Q: The target is plant serine/threonine-protein phosphatase 5: MGDSSNSNVQKAEELKLRANDAFKANKFSQAVELYDQAIDLNGSNAVYWANRAFAHTKLEEYGSAVQDATKAIEIDPKYSKGYYRRGAAYLAMGKFKEALKDFQQVSGL

The starting nanobody, numbered sequentially, is: QVQLQESGGGLVQPGGSLRLSCAASGDFSKLLFIGWYRQAPGHQRELVAVKDSLPKQVYTESVKGRFTISRDNARKMVYLQMNSLKPEDTAVYYCNAFFLSDDDLADDIYNYWGQGTQVTVSS

Predicted structure:
């Protein structure tokens, strides 16, 4: 039976939605904790990693943001949002060459 | 549906200046980034400059110090000021914008391109 894995996927999506709500309320540390839990239940969803990268960027935790965005890209190398999140973090760090390379990937060029 | 429309292209002599404008429709609260790409005949479209919602911007190396991107959210406009133009800047210049879907944290990023405006720098 695959019922526990289906329940974990559904629960991960619910946690992501709660994390998104916390993010919209500017509760970025809380959003990170909820994305952590979503990733624990479904670590193969690139969206969860990209969203946690964004929350880390809001917390000015740019190293963690790069790590999470890189994971999103590893999961889905055509996921434009992963490259955008990593590029934005690199830009905030002053790593302009790395940011430019990622932004070129966002355009699909 | 987002629509982008470029203007300000034309013929200019080396060393001259042009200012490109991009009028964008759409909800700028969902705008991730907006910028300029260019494509010369027989070449791939390349990024020129991009500006996201953060205060920083990035330029391709060949235009640094000569081109300036700016953004007016109230008028839904982005500009590219091009100074000290060279023949190698000759290209069709495209405005490009990425928007989120209905949710800032949604799965999708929507990519929009303008029709392009020709910049010709005669040697």
């Amino acid at each position: 039976m695959g019922d526990s894995s289906n329940s974990n996927v559904q629960k991960a999506e619910e946690l992501k939605l709660r994390a998104n709500d916390a993010f919209k309320a500017n509760k970025f540390s809380q959003a990170v904790e909820l994305y952590d839990q979503a990733i624990d239940l479904n670590g193969s969803n690139a969206v969860y990693w990209a969203n946690r990268a964004f929350a880390h960027t809001k917390l000015e935790e740019y190293g963690s943001a790069v790590q999470d965005a890189t994971k999103a890209i590893e999961i889905d190398p055509k996921y434009s949002k992963g490259y955008y999140r990593r590029g934005a973090a690199y830009l905030a760090m002053g790593k302009f060459k790395e940011a430019l390379k990622d932004f070129q990937q966002v355009s699909g060029l | 549906q987002v629509q982008l429309q470029e203007s300000g292209g034309g013929l200019v002599q080396p060393g001259g200046s042009l200012r490109l404008s991009c009028a964008a429709s759409g909800d700028f609260s969902k705008l991730l980034f907006i910028g300029w790409y260019r494509q010369a005949p027989g070449h791939q479209r390349e990024l020129v400059a991009v500006k996201d919602s953060l205060p920083k911007q990035v330029y391709t190396e060949s235009v640094k110090g000569r081109f300036t991107i700016s953004r007016d959210n109230a008028r839904k406009m982005v500009y590219l000021q091009m100074n000290s133009l060279k023949p190698e800047d000759t290209a069709v210049y495209y405005c490009n914008a990425f928007f989120l879907s209905d949710d800032d944290l949604a799965d999708d990023i929507y990519n929009y391109w303008g029709q392009g405006t020709q910049v010709t720098v005669s040697s």

A: All structures and binding outcomes here are computed predictions, not measurements.

Q: The first design edits the binder with Phe33→Tyr, Val50→Ile and Phe98→Tyr. Phe33 rests on target Tyr84, Phe103 and Val106, Val50 on Phe103, and Phe98 on Val106 and Ser107. What happens?

A: Predicted stability is about unchanged, so the start remains the parent. The binder shifts: Ile50 keeps target Phe103, Tyr33 meets Tyr84 and Ala88, and Tyr98 meets Lys81 and Tyr84. The rings seem merely to trade partners.

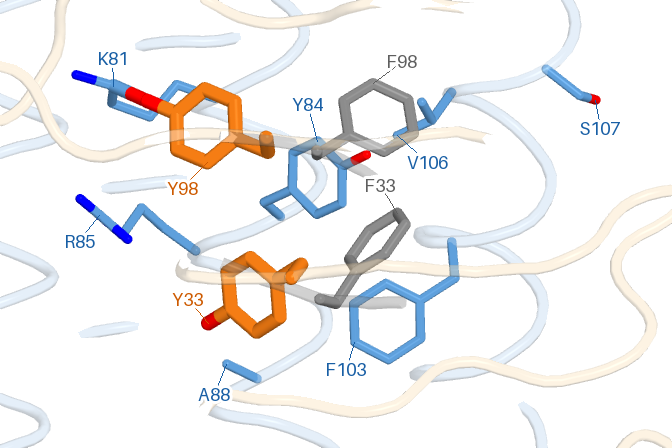
Phe33→Tyr and Phe98→Tyr near target Tyr84 and Phe103, with old side chains gray, new ones orange and target residues blue. These views use one predicted model apiece and draw its polar contacts as dashes; the text follows the consensus of the predictions, so the two can differ.

Q: What about Asp52→Asn with Phe98→Ile? Asp52 lies against target Tyr84, and Phe98 against Val106 and Ser107.

A: They are expected to make little difference. In a shifted pose, Asn52 grazes target Phe96 and Ile98 finds Phe103. Contacts with Tyr84 are lost, perhaps offset by new ones at Gln104.

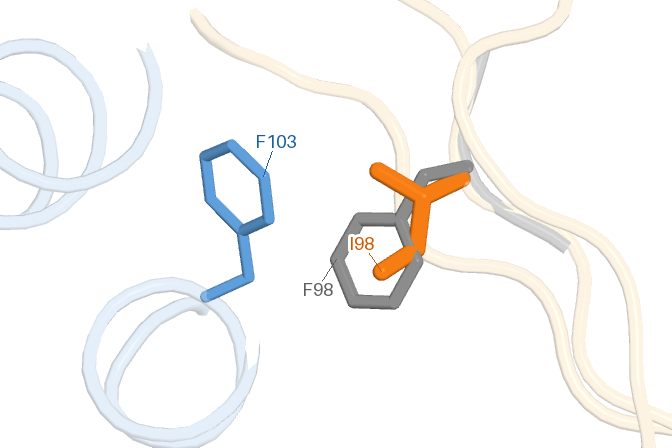
Phe98→Ile near target Phe103, with the old binder overlaid on the new pose.

Q: Lys56 in CDR2 touches target Leu91 and hydrogen-bonds to the Ala92 backbone. How does Lys56→Phe fare?

A: It is predicted to be neutral. The ring lies against both residues, so nonpolar contact may compensate for the missing hydrogen bond.

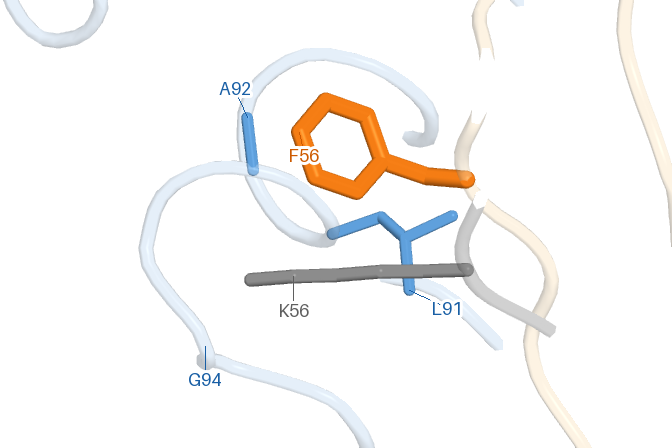
Lys56→Phe beside target Leu91 and Ala92.

Q: And Ile109→Pro, where the binder's CDR3 leans on target Lys81?

A: Little change is expected. The pose moves and proline finds no lasting partner, suggesting that the isoleucine's contact is dispensable here.

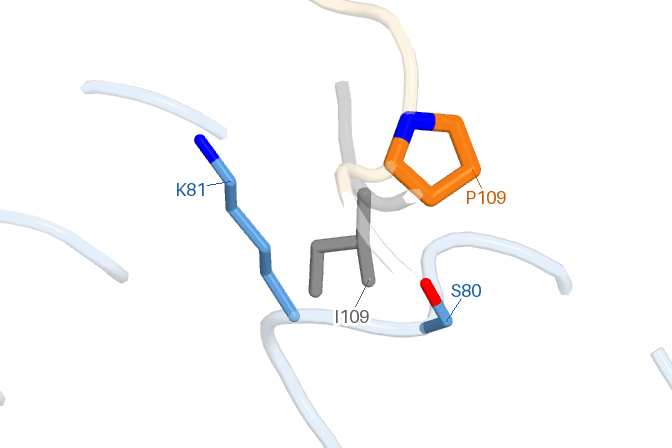
Ile109→Pro near target Ser80 and Lys81.

Q: Asp107 in CDR3 sits against target Val47. What does Asp107→Ala do?

A: The prediction stays level. The binder repositions, and alanine only brushes target Lys81 and Arg85. An acid probably gains little from touching valine.

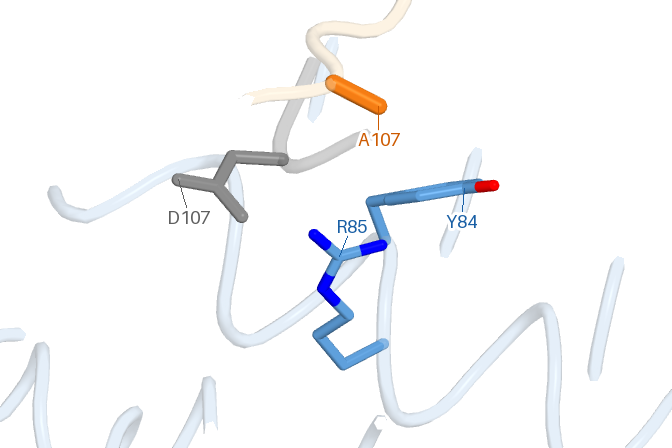
Asp107→Ala near target Tyr84 and Arg85, with the old binder overlaid on the new pose.

Q: Next come Leu32→Phe, Lys56→Arg and Asn111→Val. Leu32 touches target Tyr84 and bonds to it through its backbone, Lys56 holds Leu91 and Ala92, and Asn111 skims Ser107.

A: Together they are expected neither to help nor to hurt. Phe32 and Val111 only graze target Tyr84 and Val106 respectively, while Arg56 keeps Leu91. The hydrogen bonds at 32 and 56 disappear, which could mask a gain elsewhere.

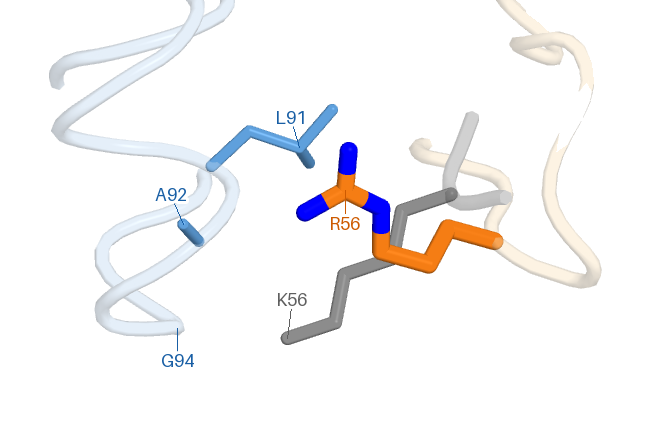
Lys56→Arg near target Leu91 and Ala92.

Q: Suppose Leu32→Met and Lys56→Arg accompany Val58→Ile. The first two sites touch target Tyr84 and Leu91, and Val58 covers Leu100 and Phe103.

A: The modelled complex is about as stable as before. Met32 retains target Tyr84, Arg56 bonds to the Leu91 backbone, and Ile58 adds Leu91. Extra bulk on this nonpolar patch apparently fits without paying off.

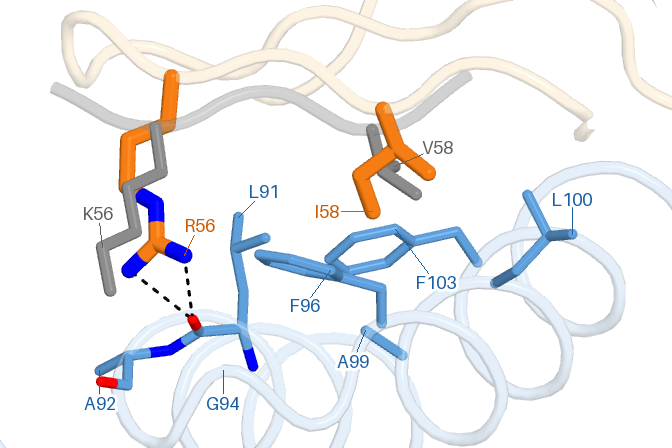
Val58→Ile and Lys56→Arg near target Leu91, Leu100 and Phe103.

Q: How about Leu32→Phe with Tyr59→Asn? Leu32 contacts target Tyr84, while Tyr59 hardly reaches Leu100.

A: No real change is predicted. Phe32 lies on target Tyr84, and Asn59 stays marginal, probably too peripheral to matter.

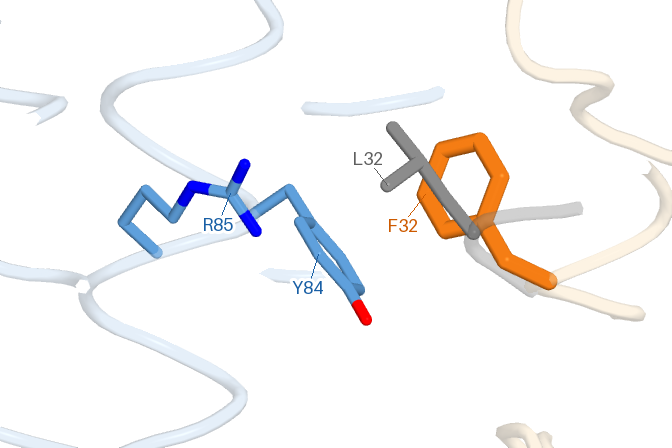
Leu32→Phe beside target Tyr84 and Arg85.

Q: And Leu32→Phe alone, at that same contact with target Tyr84?

A: This too is expected to be neutral. The ring keeps the contact without the backbone hydrogen bond, and seems to offer no advantage over leucine.

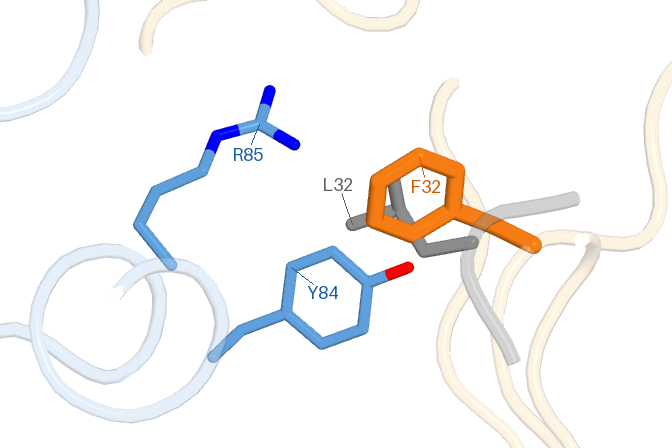
Leu32→Phe alone, near target Tyr84 and Arg85.

Q: Now Leu32→Phe joins Phe33→Tyr and Leu105→Met. Both CDR1 residues touch target Tyr84, with Phe33 also on Phe103 and Val106. Leu105 nestles among Asn20, Phe23, Asn51 and Phe54, its backbone bonded to Lys81.

A: Predicted stability holds steady. Both rings keep target Tyr84, though Tyr33 loses Val106. Met105 gives up Phe23 and the Lys81 bond but occupies the same hollow, plausibly because it is similarly hydrophobic.

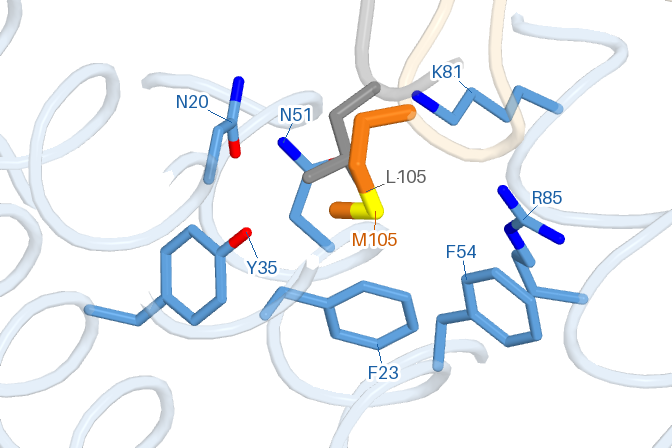
Leu105→Met among target Asn20, Phe23, Asn51 and Phe54.

Q: What does Asn111→Val do by itself, where asparagine skims target Ser107?

A: It is predicted to stabilize the complex, and this design becomes the parent. Valine only brushes target Val106 and Ser107, but binder Phe98 and Ile109 now reach Tyr84, while some contact with Phe103 is lost. The branched side chain may settle CDR3, a benefit its companion edits may have hidden earlier.

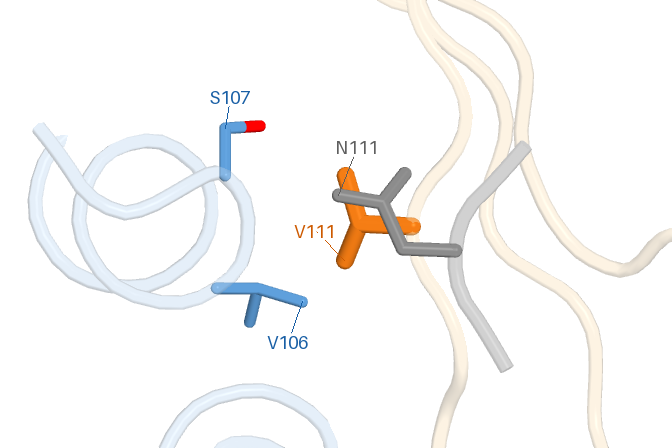
Asn111→Val near target Val106 and Ser107.

Q: Binder Ala106 makes a backbone hydrogen bond to target Lys81. What follows from Ala106→Asp?

A: Its expected effect is negligible, so the parent stays. Aspartate forms a salt bridge with target Lys16 and a hydrogen bond with Asn20. The cost of stripping water from these groups may cancel the gain.

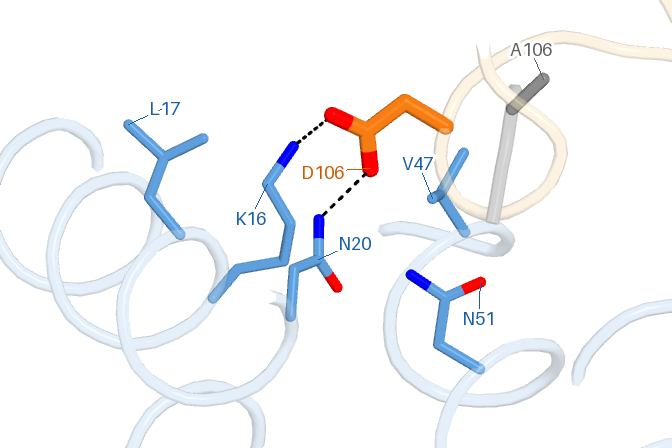
Ala106→Asp near target Lys16 and Asn20.

Q: Consider Leu32→Trp with Asp104→Ser. Leu32 touches target Tyr84, while Asp104 lies on Phe54 and bonds through its backbone to Arg85.

A: The pair is expected to hurt and is dropped. Trp32 still meets target Tyr84, but Ser104 loses the Arg85 bond and merely grazes Phe23 and Phe54. A loosened loop or tryptophan's bulk could be responsible, as neither edit appears alone.

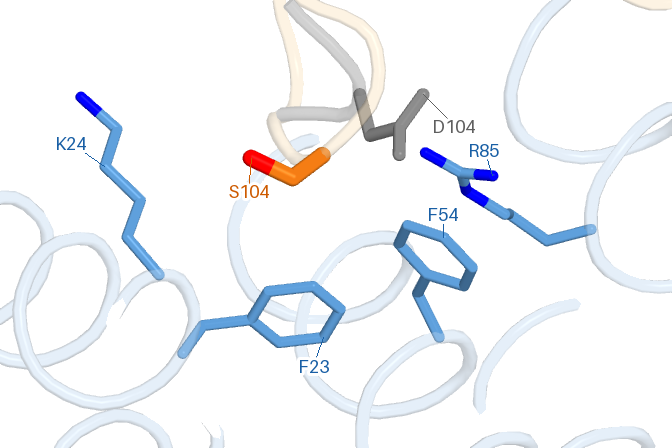
Asp104→Ser near target Phe23, Phe54 and Arg85.

Q: And Tyr59→Met, at the faint contact with target Leu100?

A: The prediction hardly moves. Methionine has no persistent target partner, again suggesting a peripheral position.

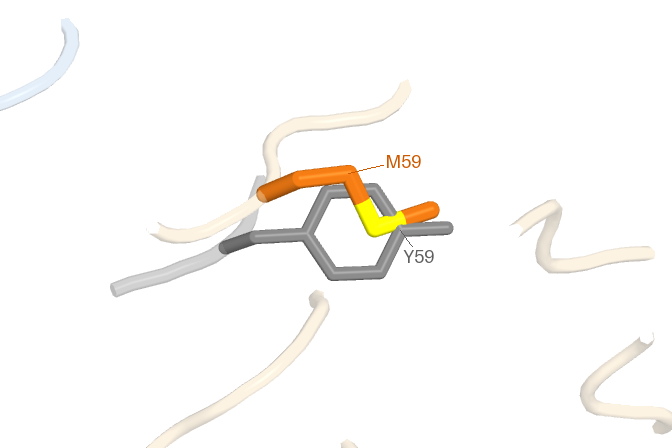
Tyr59→Met, with no target residue close enough to draw.

Q: Another design combines Val58→Asn, Ala106→Asp and Asp108→Glu. Val58 now rests on target Leu91, Phe96 and Leu100, Ala106 bonds to Lys81, and Asp108 has no stable contact.

A: This is predicted to stabilize the complex, making it the new parent. Asn58 keeps target Leu91 and Phe96, which binder Val50 now also reaches, and Glu108 brushes Lys81. Asp106 pairs with target Lys16 and bonds to Asn20 and Asn51, despite the like charge of nearby Glu13. Since Ala106→Asp alone is neutral, the gain probably involves the other edits.

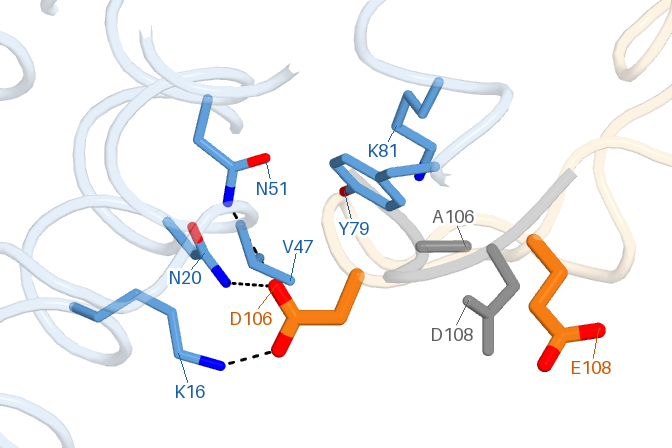
Ala106→Asp and Asp108→Glu near target Lys16, Asn20, Asn51 and Lys81.

Q: In this parent, the backbone of Asp107 bonds to target Lys81. How does Asp107→Ala fare here?

A: It is expected to help and is carried forward. Alanine keeps the same bond, so contacts don't explain the gain. With Asp106 now next door, removing a charge may ease repulsion within the loop, which would fit the edit's earlier neutrality.

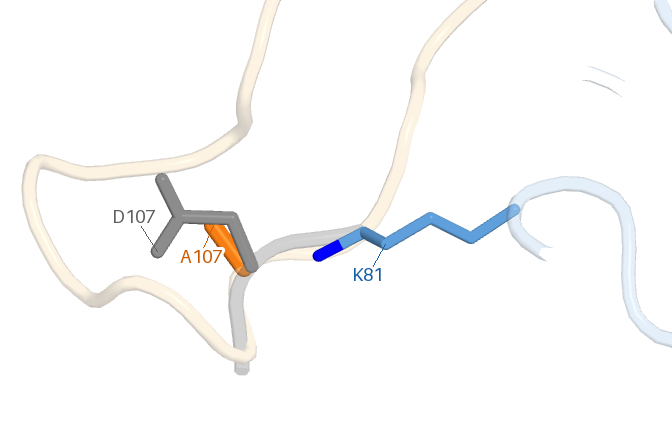
Asp107→Ala beside target Lys81.

Q: What of Leu54→Asp with Ile109→Leu? Binder Leu54 touches target Lys58, and Ile109 lies on Lys81 and Tyr84.

A: The prediction is a more stable complex, and both edits are kept. Asp54 has no regular contact, while binder Leu109 retains both partners and adds target Val106. Leucine's shape may suit that surface, or aspartate may suit an exposed loop; their effects can't be separated.

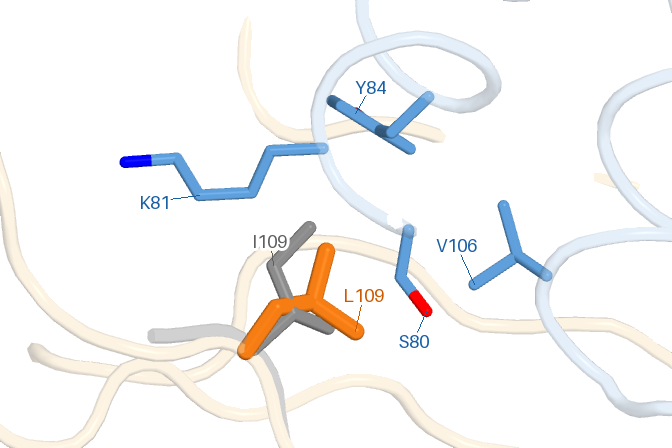
Ile109→Leu near target Lys81, Tyr84 and Val106.

Q: Which design is best overall?

A: That last one, carrying Leu54→Asp, Val58→Asn, Ala106→Asp, Asp107→Ala, Asp108→Glu, Ile109→Leu and Asn111→Val. It is predicted to be far more stable in complex than the start, with a confidently modelled interface.

Its sequence is: QVQLQESGGGLVQPGGSLRLSCAASGDFSKLLFIGWYRQAPGHQRELVAVKDSDPKQNYTESVKGRFTISRDNARKMVYLQMNSLKPEDTAVYYCNAFFLSDDDLDAELYVYWGQGTQVTVSS

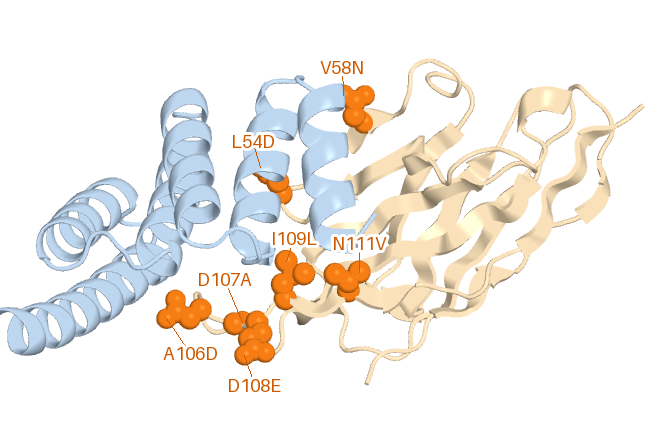
The final complex, with the target pale blue, the binder pale orange and the changed side chains as orange spheres.

Q: What does this target want from a binder?

A: The predictions favor hydrophobic cover for its helical face. Binder Leu32, Phe33, Phe98 and Leu109 surround target Tyr84, while Leu47, Val50 and the CDR2 loop cover the patch of Leu91, Phe96, Leu100 and Phe103. A small nonpolar residue suits binder position 111, beside target Val106, and binder Tyr37 and Asn96 supply hydrogen bonds to target Ser107.

In CDR3, they favor a leucine-like side chain at 105 against target Phe23 and Phe54, and backbone bonds to Lys81. The best design has an acid at 106 facing target Lys16, Asn20 and Asn51, though that alone is not enough, and an uncharged alanine is preferred beside it at 107.

They argue against crowding acids across 106 to 108, and against combining tryptophan at 32 with serine at 104. Bulkier residues at 32, 33 or 56 and edits at 59 bring no predicted gain in the designs tried.